# Reading an interface: a nanobody against a Gymnopilus crystallin domain

The target is a beta/gamma crystallin 'Greek key' domain-containing protein from the fungus Gymnopilus, possibly just one domain of it.

Target sequence: MLSLGVVSAWASKTLRVCTDMNFGGECVSMQYNGHECINLPANINDQISSASTIGNGHSCTLYEDNNCSGATFTLSGPVQFLSSFNDQMSSFKCSS

Starting nanobody (VHH) sequence: QVQLQESGGGLVQAGGSLRLSCAASGRSVSTYDMGWFRKAPGKEREFVAAILAKGGTIYYADSVKGRFAFSRDNAKNTVYLQMNSLKPEDTAVYYCVAVEPGEPFSGPGEELQYWGQGTQVTVSS

The site joins a target loop, Asp20 to Phe23, with a strand and loop running from Phe73 to Phe85. Numbering is sequential along each chain rather than by an antibody scheme. No experiments stand behind these structures or binding outcomes; all are predictions.

Initially, the binder's Phe47 in the framework and Tyr59 in CDR2 rest against target Met21 and Phe81, while CDR3 lies along target Val79 to Ser84. Each round makes substitutions in the best binder so far, called the incumbent.

## Round 1

Problem: Is predicted binding gained or reduced with Asp33 to Tyr, Tyr59 to Ile and Phe105 to Leu?

Solution: Greatly reduced. In the incumbent, Tyr59 and CDR3's Phe105 both lean on target Phe81, while Asp33 in CDR1 grazes target Ser83. The variant has no reliable pose. Removing both aromatic partners is a plausible cause, but the substitutions cannot be judged separately.

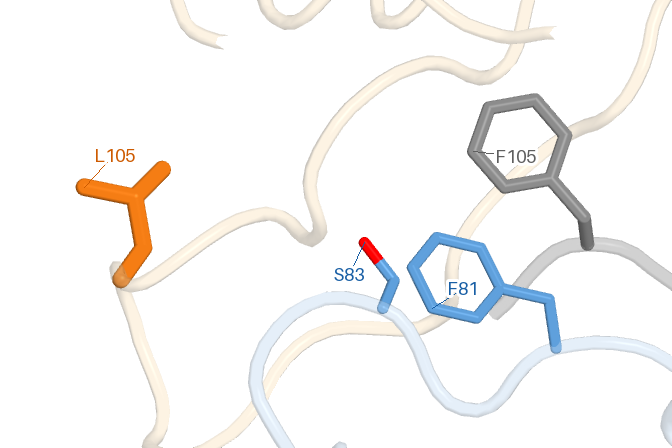
Phe105 to Leu is overlaid on the incumbent's pose, with the old side chain gray, the new one orange, and target Phe81 and Ser83 blue. Dashes in these pictures mark polar contacts in a single prediction; the text goes by what most predictions agree on, which may be fewer bonds.

## Round 2

Problem: Compared with the incumbent, do Asp33 to Glu, Tyr59 to Arg and Gly102 to Leu improve predicted binding?

Solution: No, it declines sharply. The backbone of Gly102 in CDR3 normally hydrogen-bonds to target Ser84, and leucine may restrict that turn. Arginine also brings charge toward nonpolar target Met21 and Phe81. Both explanations are tentative, since the variant cannot be placed with confidence.

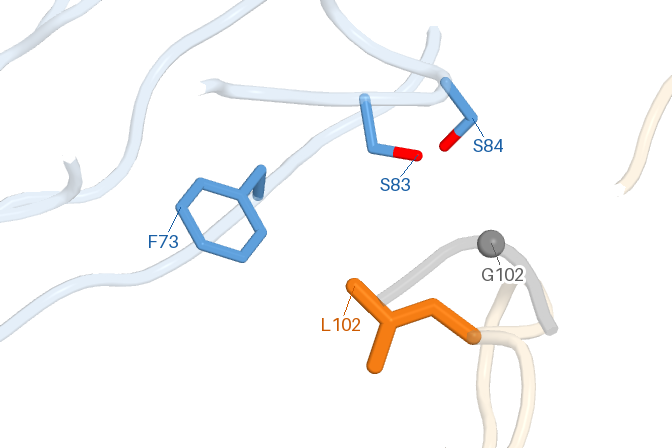
Gly102 to Leu is overlaid on the incumbent's pose beside target Phe73, Ser83 and Ser84.

## Round 3

Problem: Is Ser106 to Tyr a gain, a loss or neutral for predicted binding?

Solution: A loss. This CDR3 serine sits against target Val79. Tyrosine keeps that contact and reaches target Phe73, while the binder's Gly107 backbone gains a hydrogen bond to target Gln80. These added contacts do not explain the decline.

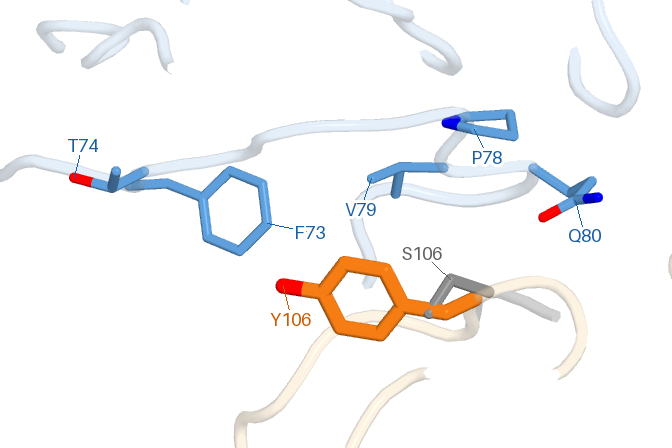
Ser106 to Tyr appears with target Phe73, Thr74, Pro78, Val79 and Gln80.

## Round 4

Problem: Is modelled binding gained or reduced with Asp33 to Tyr, Tyr59 to Asn and Phe105 to Tyr?

Solution: Much reduced, with no dependable pose. Small, polar asparagine probably cannot cover target Met21 and Phe81 as Tyr59 does. Position 105 keeps its ring, but its new hydroxyl, or the added bulk at 33 near target Ser83, could also interfere.

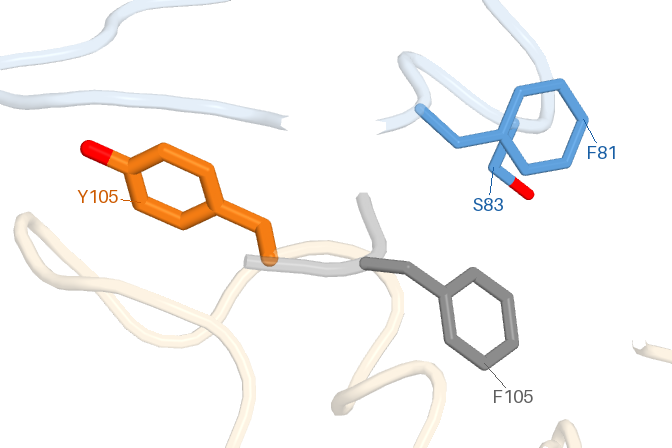
Phe105 to Tyr is superimposed on the incumbent's pose near target Phe81 and Ser83.

## Round 5

Problem: Does Tyr59 to Phe improve computed binding over the incumbent?

Solution: No, it declines. Either ring lies against target Met21 and Phe81, so the contacts offer no explanation. Only the hydroxyl is removed, which suggests that some polarity on this ring is useful.

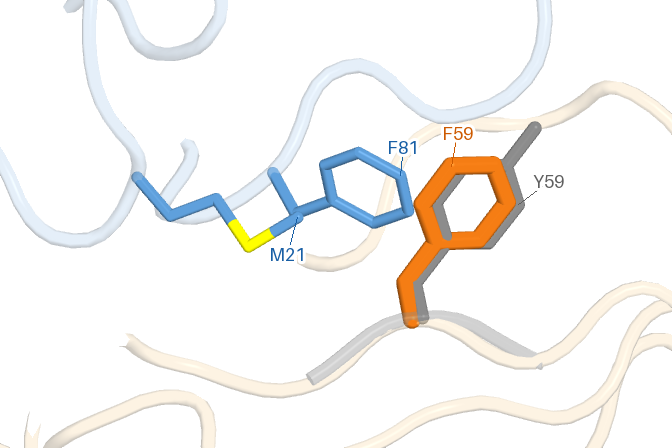
Tyr59 to Phe is shown with target Met21 and Phe81.

## Round 6

Problem: How would you label Tyr59 to Phe, Phe105 to Ile and Ser106 to Arg: gain, loss or neutral?

Solution: A large predicted loss, leaving the pose uncertain. Phe59 is already unfavorable alone. In addition, branched isoleucine may disturb the backbone pairing of position 105 with target Gln80 and Phe81, and arginine puts a long, charged chain where serine meets nonpolar target Val79.

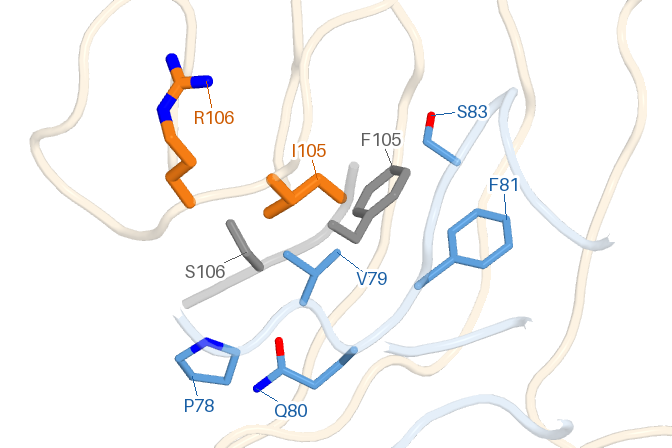
Phe105 to Ile and Ser106 to Arg appear with target Pro78 through Phe81 and Ser83.

## Round 7

Problem: Is predicted binding gained or reduced with Phe105 to Gln?

Solution: Reduced. Phe105 presses against target Phe81 and Ser83 and pairs with the target backbone, whereas glutamine holds no lasting contact. The pose shifts, and binder Pro104 leaves target Phe73, Val79 and Leu82. New contacts from binder Asp33 to target Ser83 and Ser84, and binder Ala50 to target Phe81, do not compensate. The phenyl ring appears to anchor CDR3.

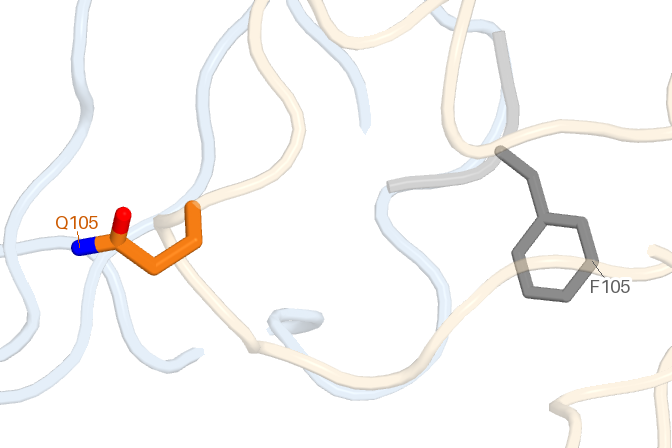
Phe105 to Gln is shown with the old binder overlaid on the new pose and no target residue near enough to draw.

## Round 8

Problem: Do Phe105 to His, Ser106 to His and Gly107 to Ser improve on the incumbent's predicted binding?

Solution: No, it falls steeply, and no trustworthy pose emerges. These neighbors normally follow target Pro78 to Phe81, with Gly107 only brushing the surface. A more polar ring at 105 may weaken the anchor, while larger residues beside it may crowd the loop.

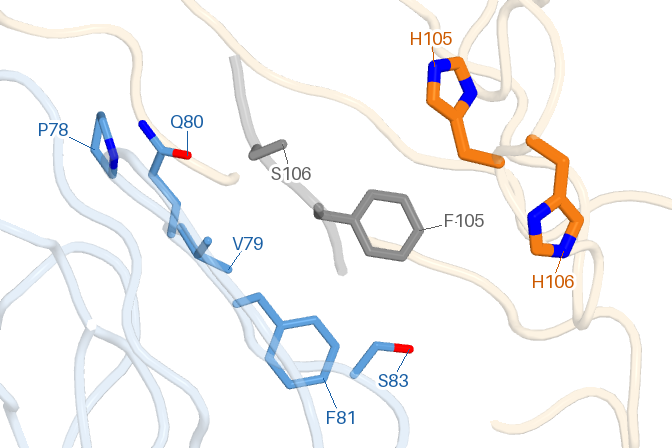
Phe105 to His and Ser106 to His are overlaid on the incumbent's pose near target Pro78 through Phe81 and Ser83.

## Round 9

Problem: Do Leu52 to Tyr, Gly102 to Phe and Phe105 to Tyr amount to a gain, a loss or no change?

Solution: A large computed loss. Leu52 in CDR2 skims target Ser83, Phe105 rests on it, and Gly102 bonds to neighboring target Ser84. Enlarging all three may overfill this corner, although there is no reliable pose to confirm it.

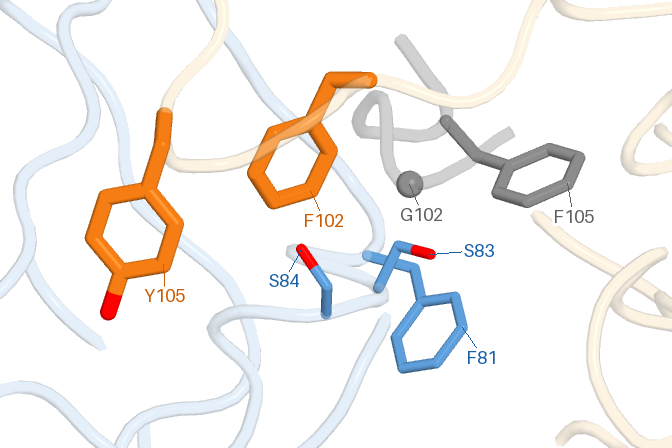
Gly102 to Phe and Phe105 to Tyr are superimposed on the incumbent's pose beside target Phe81, Ser83 and Ser84.

## Round 10

Problem: Is expected binding gained or reduced with Gly102 to Ser, Pro104 to Val and Phe105 to Asn?

Solution: Heavily reduced, and the binder's placement becomes unclear. Flexible Gly102 and rigid Pro104 plausibly shape the turn that sets the proline against target Phe73, Val79 and Leu82. This variant replaces both and removes the ring facing target Phe81, so the cause cannot be isolated.

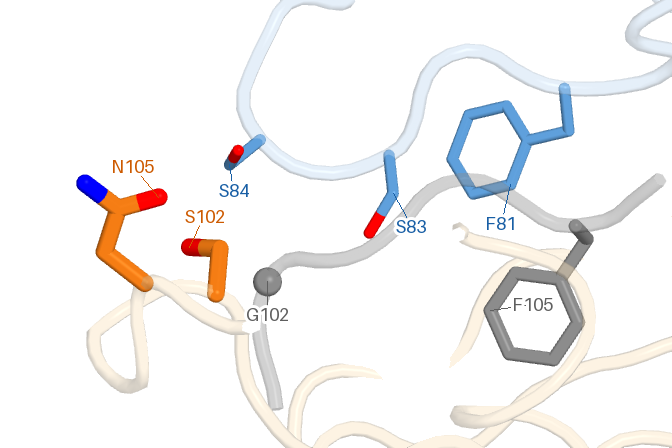
Phe105 to Asn and Gly102 to Ser are overlaid on the incumbent's pose with target Phe81, Ser83 and Ser84.

## Round 11

Problem: Does the version with Asp33 to Glu, Leu52 to Tyr and Tyr59 to Phe have better predicted binding?

Solution: No, it is far worse, with no convincing pose despite an intact CDR3. Asp33 and Leu52 only graze target Ser83, and may lack room to grow. That could compound the known cost of Phe59.

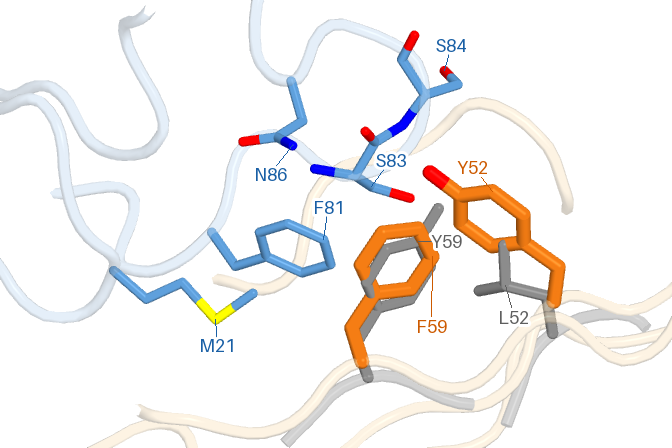
Tyr59 to Phe and Leu52 to Tyr appear with target Met21, Phe81, Ser83, Ser84 and Asn86.

## Round 12

Problem: Is Ser106 to Pro a gain, a loss or neutral for modelled binding?

Solution: A loss. Serine's packing against target Val79 gives way to glancing contact. Binder Phe37, Glu46 and Pro104 lose target Gln80, Asn22 and Leu82 respectively, though binder Arg45, Ala50 and Leu52 find new contacts. Proline's constrained backbone probably changes how the nanobody sits.

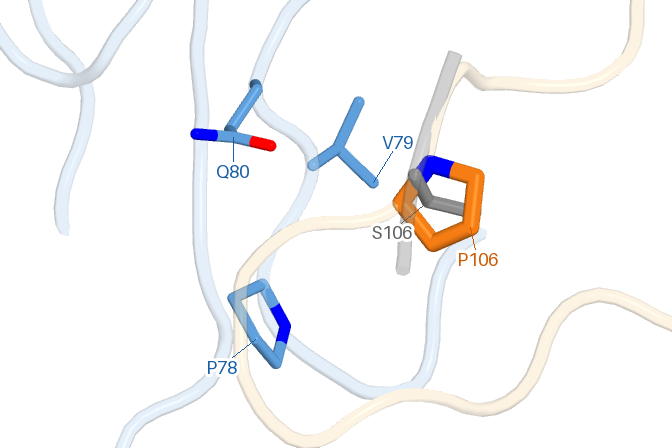
Ser106 to Pro is shown beside target Pro78, Val79 and Gln80.

## Round 13

Problem: Is predicted binding gained or reduced with Pro108 to Tyr?

Solution: Gained, and this variant becomes the incumbent. Pro108 in CDR3 has no stable target contact, but tyrosine lies against target Pro78. Hydrogen bonds also form from binder Ser106 to the target Pro78 backbone, and from the backbones of binder Arg45 and Gly107 to target Gln80. Aromatic faces pair well with proline rings, and removing the binder's own proline may also let the loop settle closer.

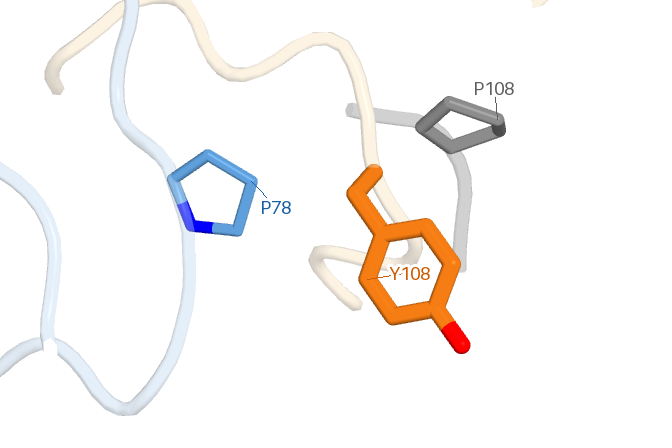
Pro108 to Tyr appears beside target Pro78, with the old binder overlaid on the new pose.

## Round 14

Problem: With Tyr108 carried forward, does Pro104 to Ser improve computed binding?

Solution: No, it declines. Serine still meets target Phe73 and Leu82 but loses Val79. Binder Gly102 also gives up its hydrogen bond to target Ser84, while binder Asp33 gains one to target Ser83. Proline seems to supply both nonpolar surface and a useful loop shape.

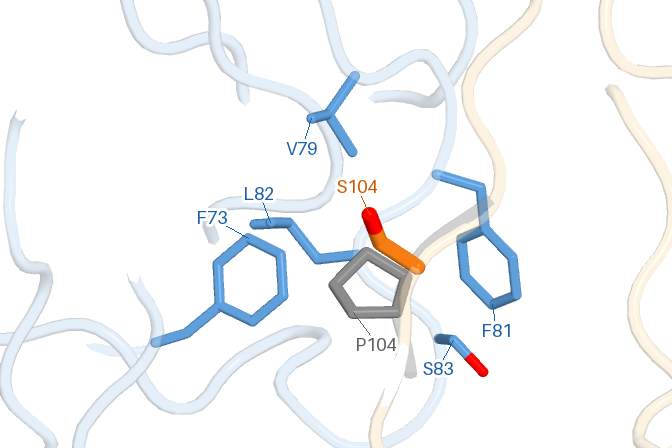
Pro104 to Ser is shown among target Phe73, Val79, Phe81, Leu82 and Ser83.

## Round 15

Problem: Which label fits Phe105 to Leu, Gly107 to Met and Tyr108 to Leu: gain, loss or neutral?

Solution: A large predicted loss, without a dependable pose. Leucines replace the flat rings against target Phe81 and Pro78, and methionine adds bulk where the glycine backbone bonds to target Gln80. Hydrophobicity without the matching shape is apparently insufficient.

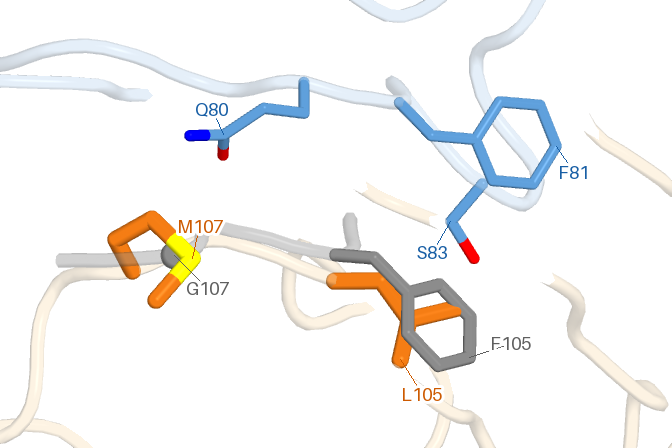
Phe105 to Leu and Gly107 to Met appear with target Gln80, Phe81 and Ser83.

## Round 16

Problem: Is modelled binding gained or reduced with Pro104 to Ile, Phe105 to Leu and Ser106 to Val?

Solution: Greatly reduced, and the pose is unresolved. Valine lacks the hydroxyl that Ser106 offers the target Pro78 backbone. The proline by target Phe73 and the ring on target Phe81 also disappear, and any of these changes could contribute.

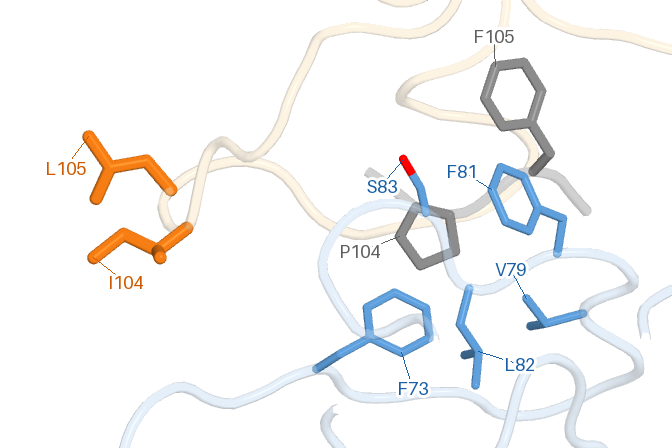
Pro104 to Ile and Phe105 to Leu are overlaid on the incumbent's pose near target Phe73, Val79 and Phe81 through Ser83.

## Round 17

Problem: Do Glu103 to Gln, Phe105 to Arg and Tyr108 to Ile improve predicted binding?

Solution: No, it drops sharply, with no credible pose. Glu103 only brushes target Phe73 and Ser83, so the likelier causes are a charge replacing the ring on target Phe81 and the lost aromatic cover for target Pro78.

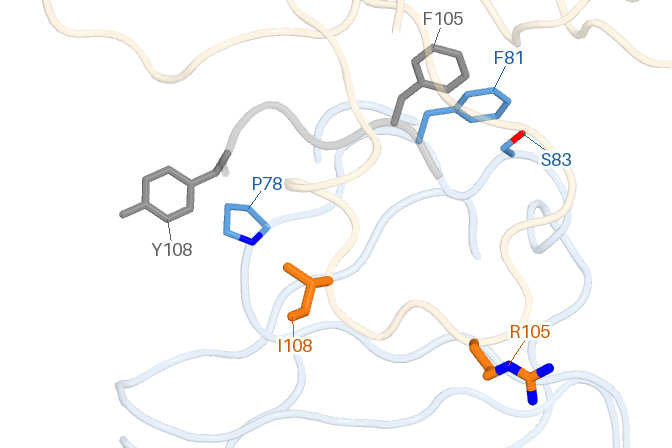
Phe105 to Arg and Tyr108 to Ile are superimposed on the incumbent's pose with target Pro78, Phe81 and Ser83.

## Round 18

Problem: Are Tyr59 to His, Ser106 to Tyr and Leu112 to Tyr together a gain, a loss or neutral?

Solution: A predicted gain, and all three enter the incumbent. His59 keeps a polar ring against target Met21 and Phe81. Tyr106 retains target Val79, adds Leu75, and hydrogen-bonds to the backbone of Thr74 instead of Pro78. Position 112 in CDR3 has no persistent target contact before or after.

Elsewhere, binder Gly107 pairs with the target Pro78 backbone, Tyr108 bonds to the target Ser76 backbone, and Phe47 meets target Gln80. Tyr106 is unfavorable alone in round 3, so its fit may depend on Tyr108 or the accompanying substitutions. None of the three can take sole credit.

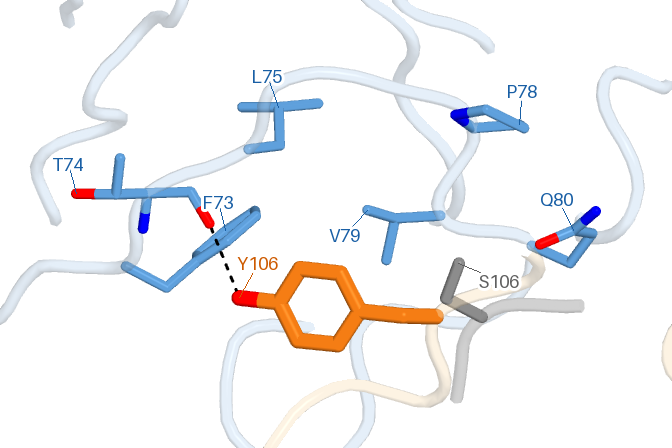
Ser106 to Tyr is shown with target Phe73 through Leu75 and Pro78 through Gln80.

## Round 19

Problem: Is predicted binding gained or reduced with Leu52 to Val, Pro104 to Leu and Tyr108 to Asn?

Solution: Greatly reduced. Tyr108 covers target Ser76 to Pro78, whereas asparagine scarcely reaches Pro78 and loses the Ser76 hydrogen bond. Leu104 trades target Phe85 for Val79. Binder Arg45 and Phe47 release target Gln80, and Gly102 loses its backbone pairing with target Ser84. New contacts, including Val52 against target Phe81, apparently cannot offset a less well seated CDR3.

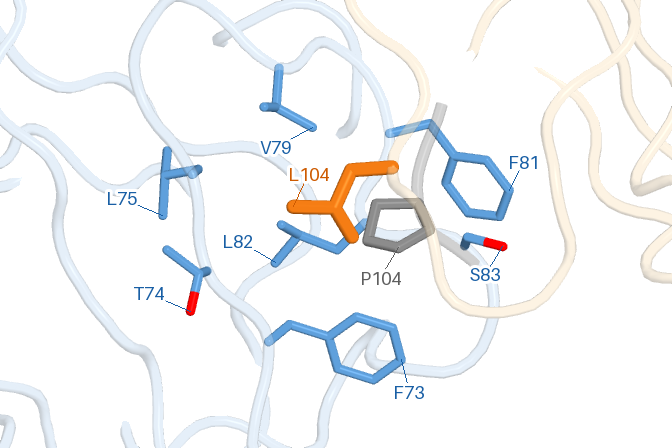
Pro104 to Leu appears with target Phe73 through Leu75, Val79 and Phe81 through Ser83.

## What this target wants

The best design comes from round 18. It carries Tyr59 to His, Ser106 to Tyr, Pro108 to Tyr and Leu112 to Tyr, and is predicted to bind far better than the start.

Final sequence: QVQLQESGGGLVQAGGSLRLSCAASGRSVSTYDMGWFRKAPGKEREFVAAILAKGGTIHYADSVKGRFAFSRDNAKNTVYLQMNSLKPEDTAVYYCVAVEPGEPFYGYGEEYQYWGQGTQVTVSS

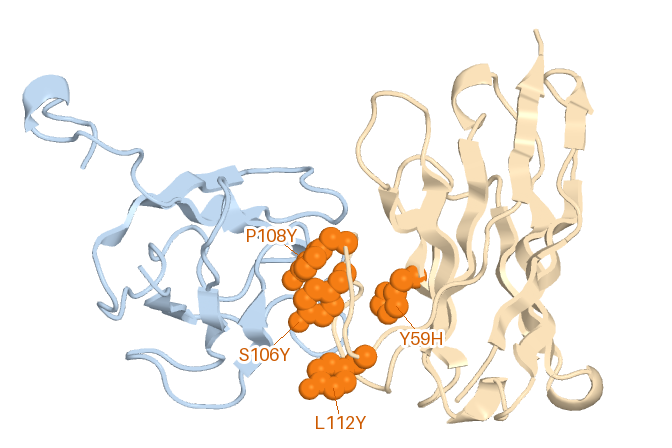
The final complex shows the target in pale blue and the binder in pale orange, with side chains that differ from the start as orange spheres.

The predictions favor a CDR3 that pairs with the target backbone and lays rings on the surrounding surface. Phe105 sits on target Phe81, Pro104 fits against target Phe73, Leu82 and Phe85, and Tyr108 covers target Ser76 to Pro78. In that setting, Tyr106 extends to target Thr74 and Leu75. Glycines at 102 and 107 supply backbone hydrogen bonds, though neither is tested alone. Outside CDR3, the favored designs cover target Met21 and Phe81 with Phe47 and a polar aromatic residue at 59.

The predictions disfavor replacing Phe105 or Pro104, putting proline at 106, or using phenylalanine at 59. Combinations that remove Tyr108 or enlarge binder positions 33, 52, 102 or 107 also fare poorly, although their individual effects remain uncertain.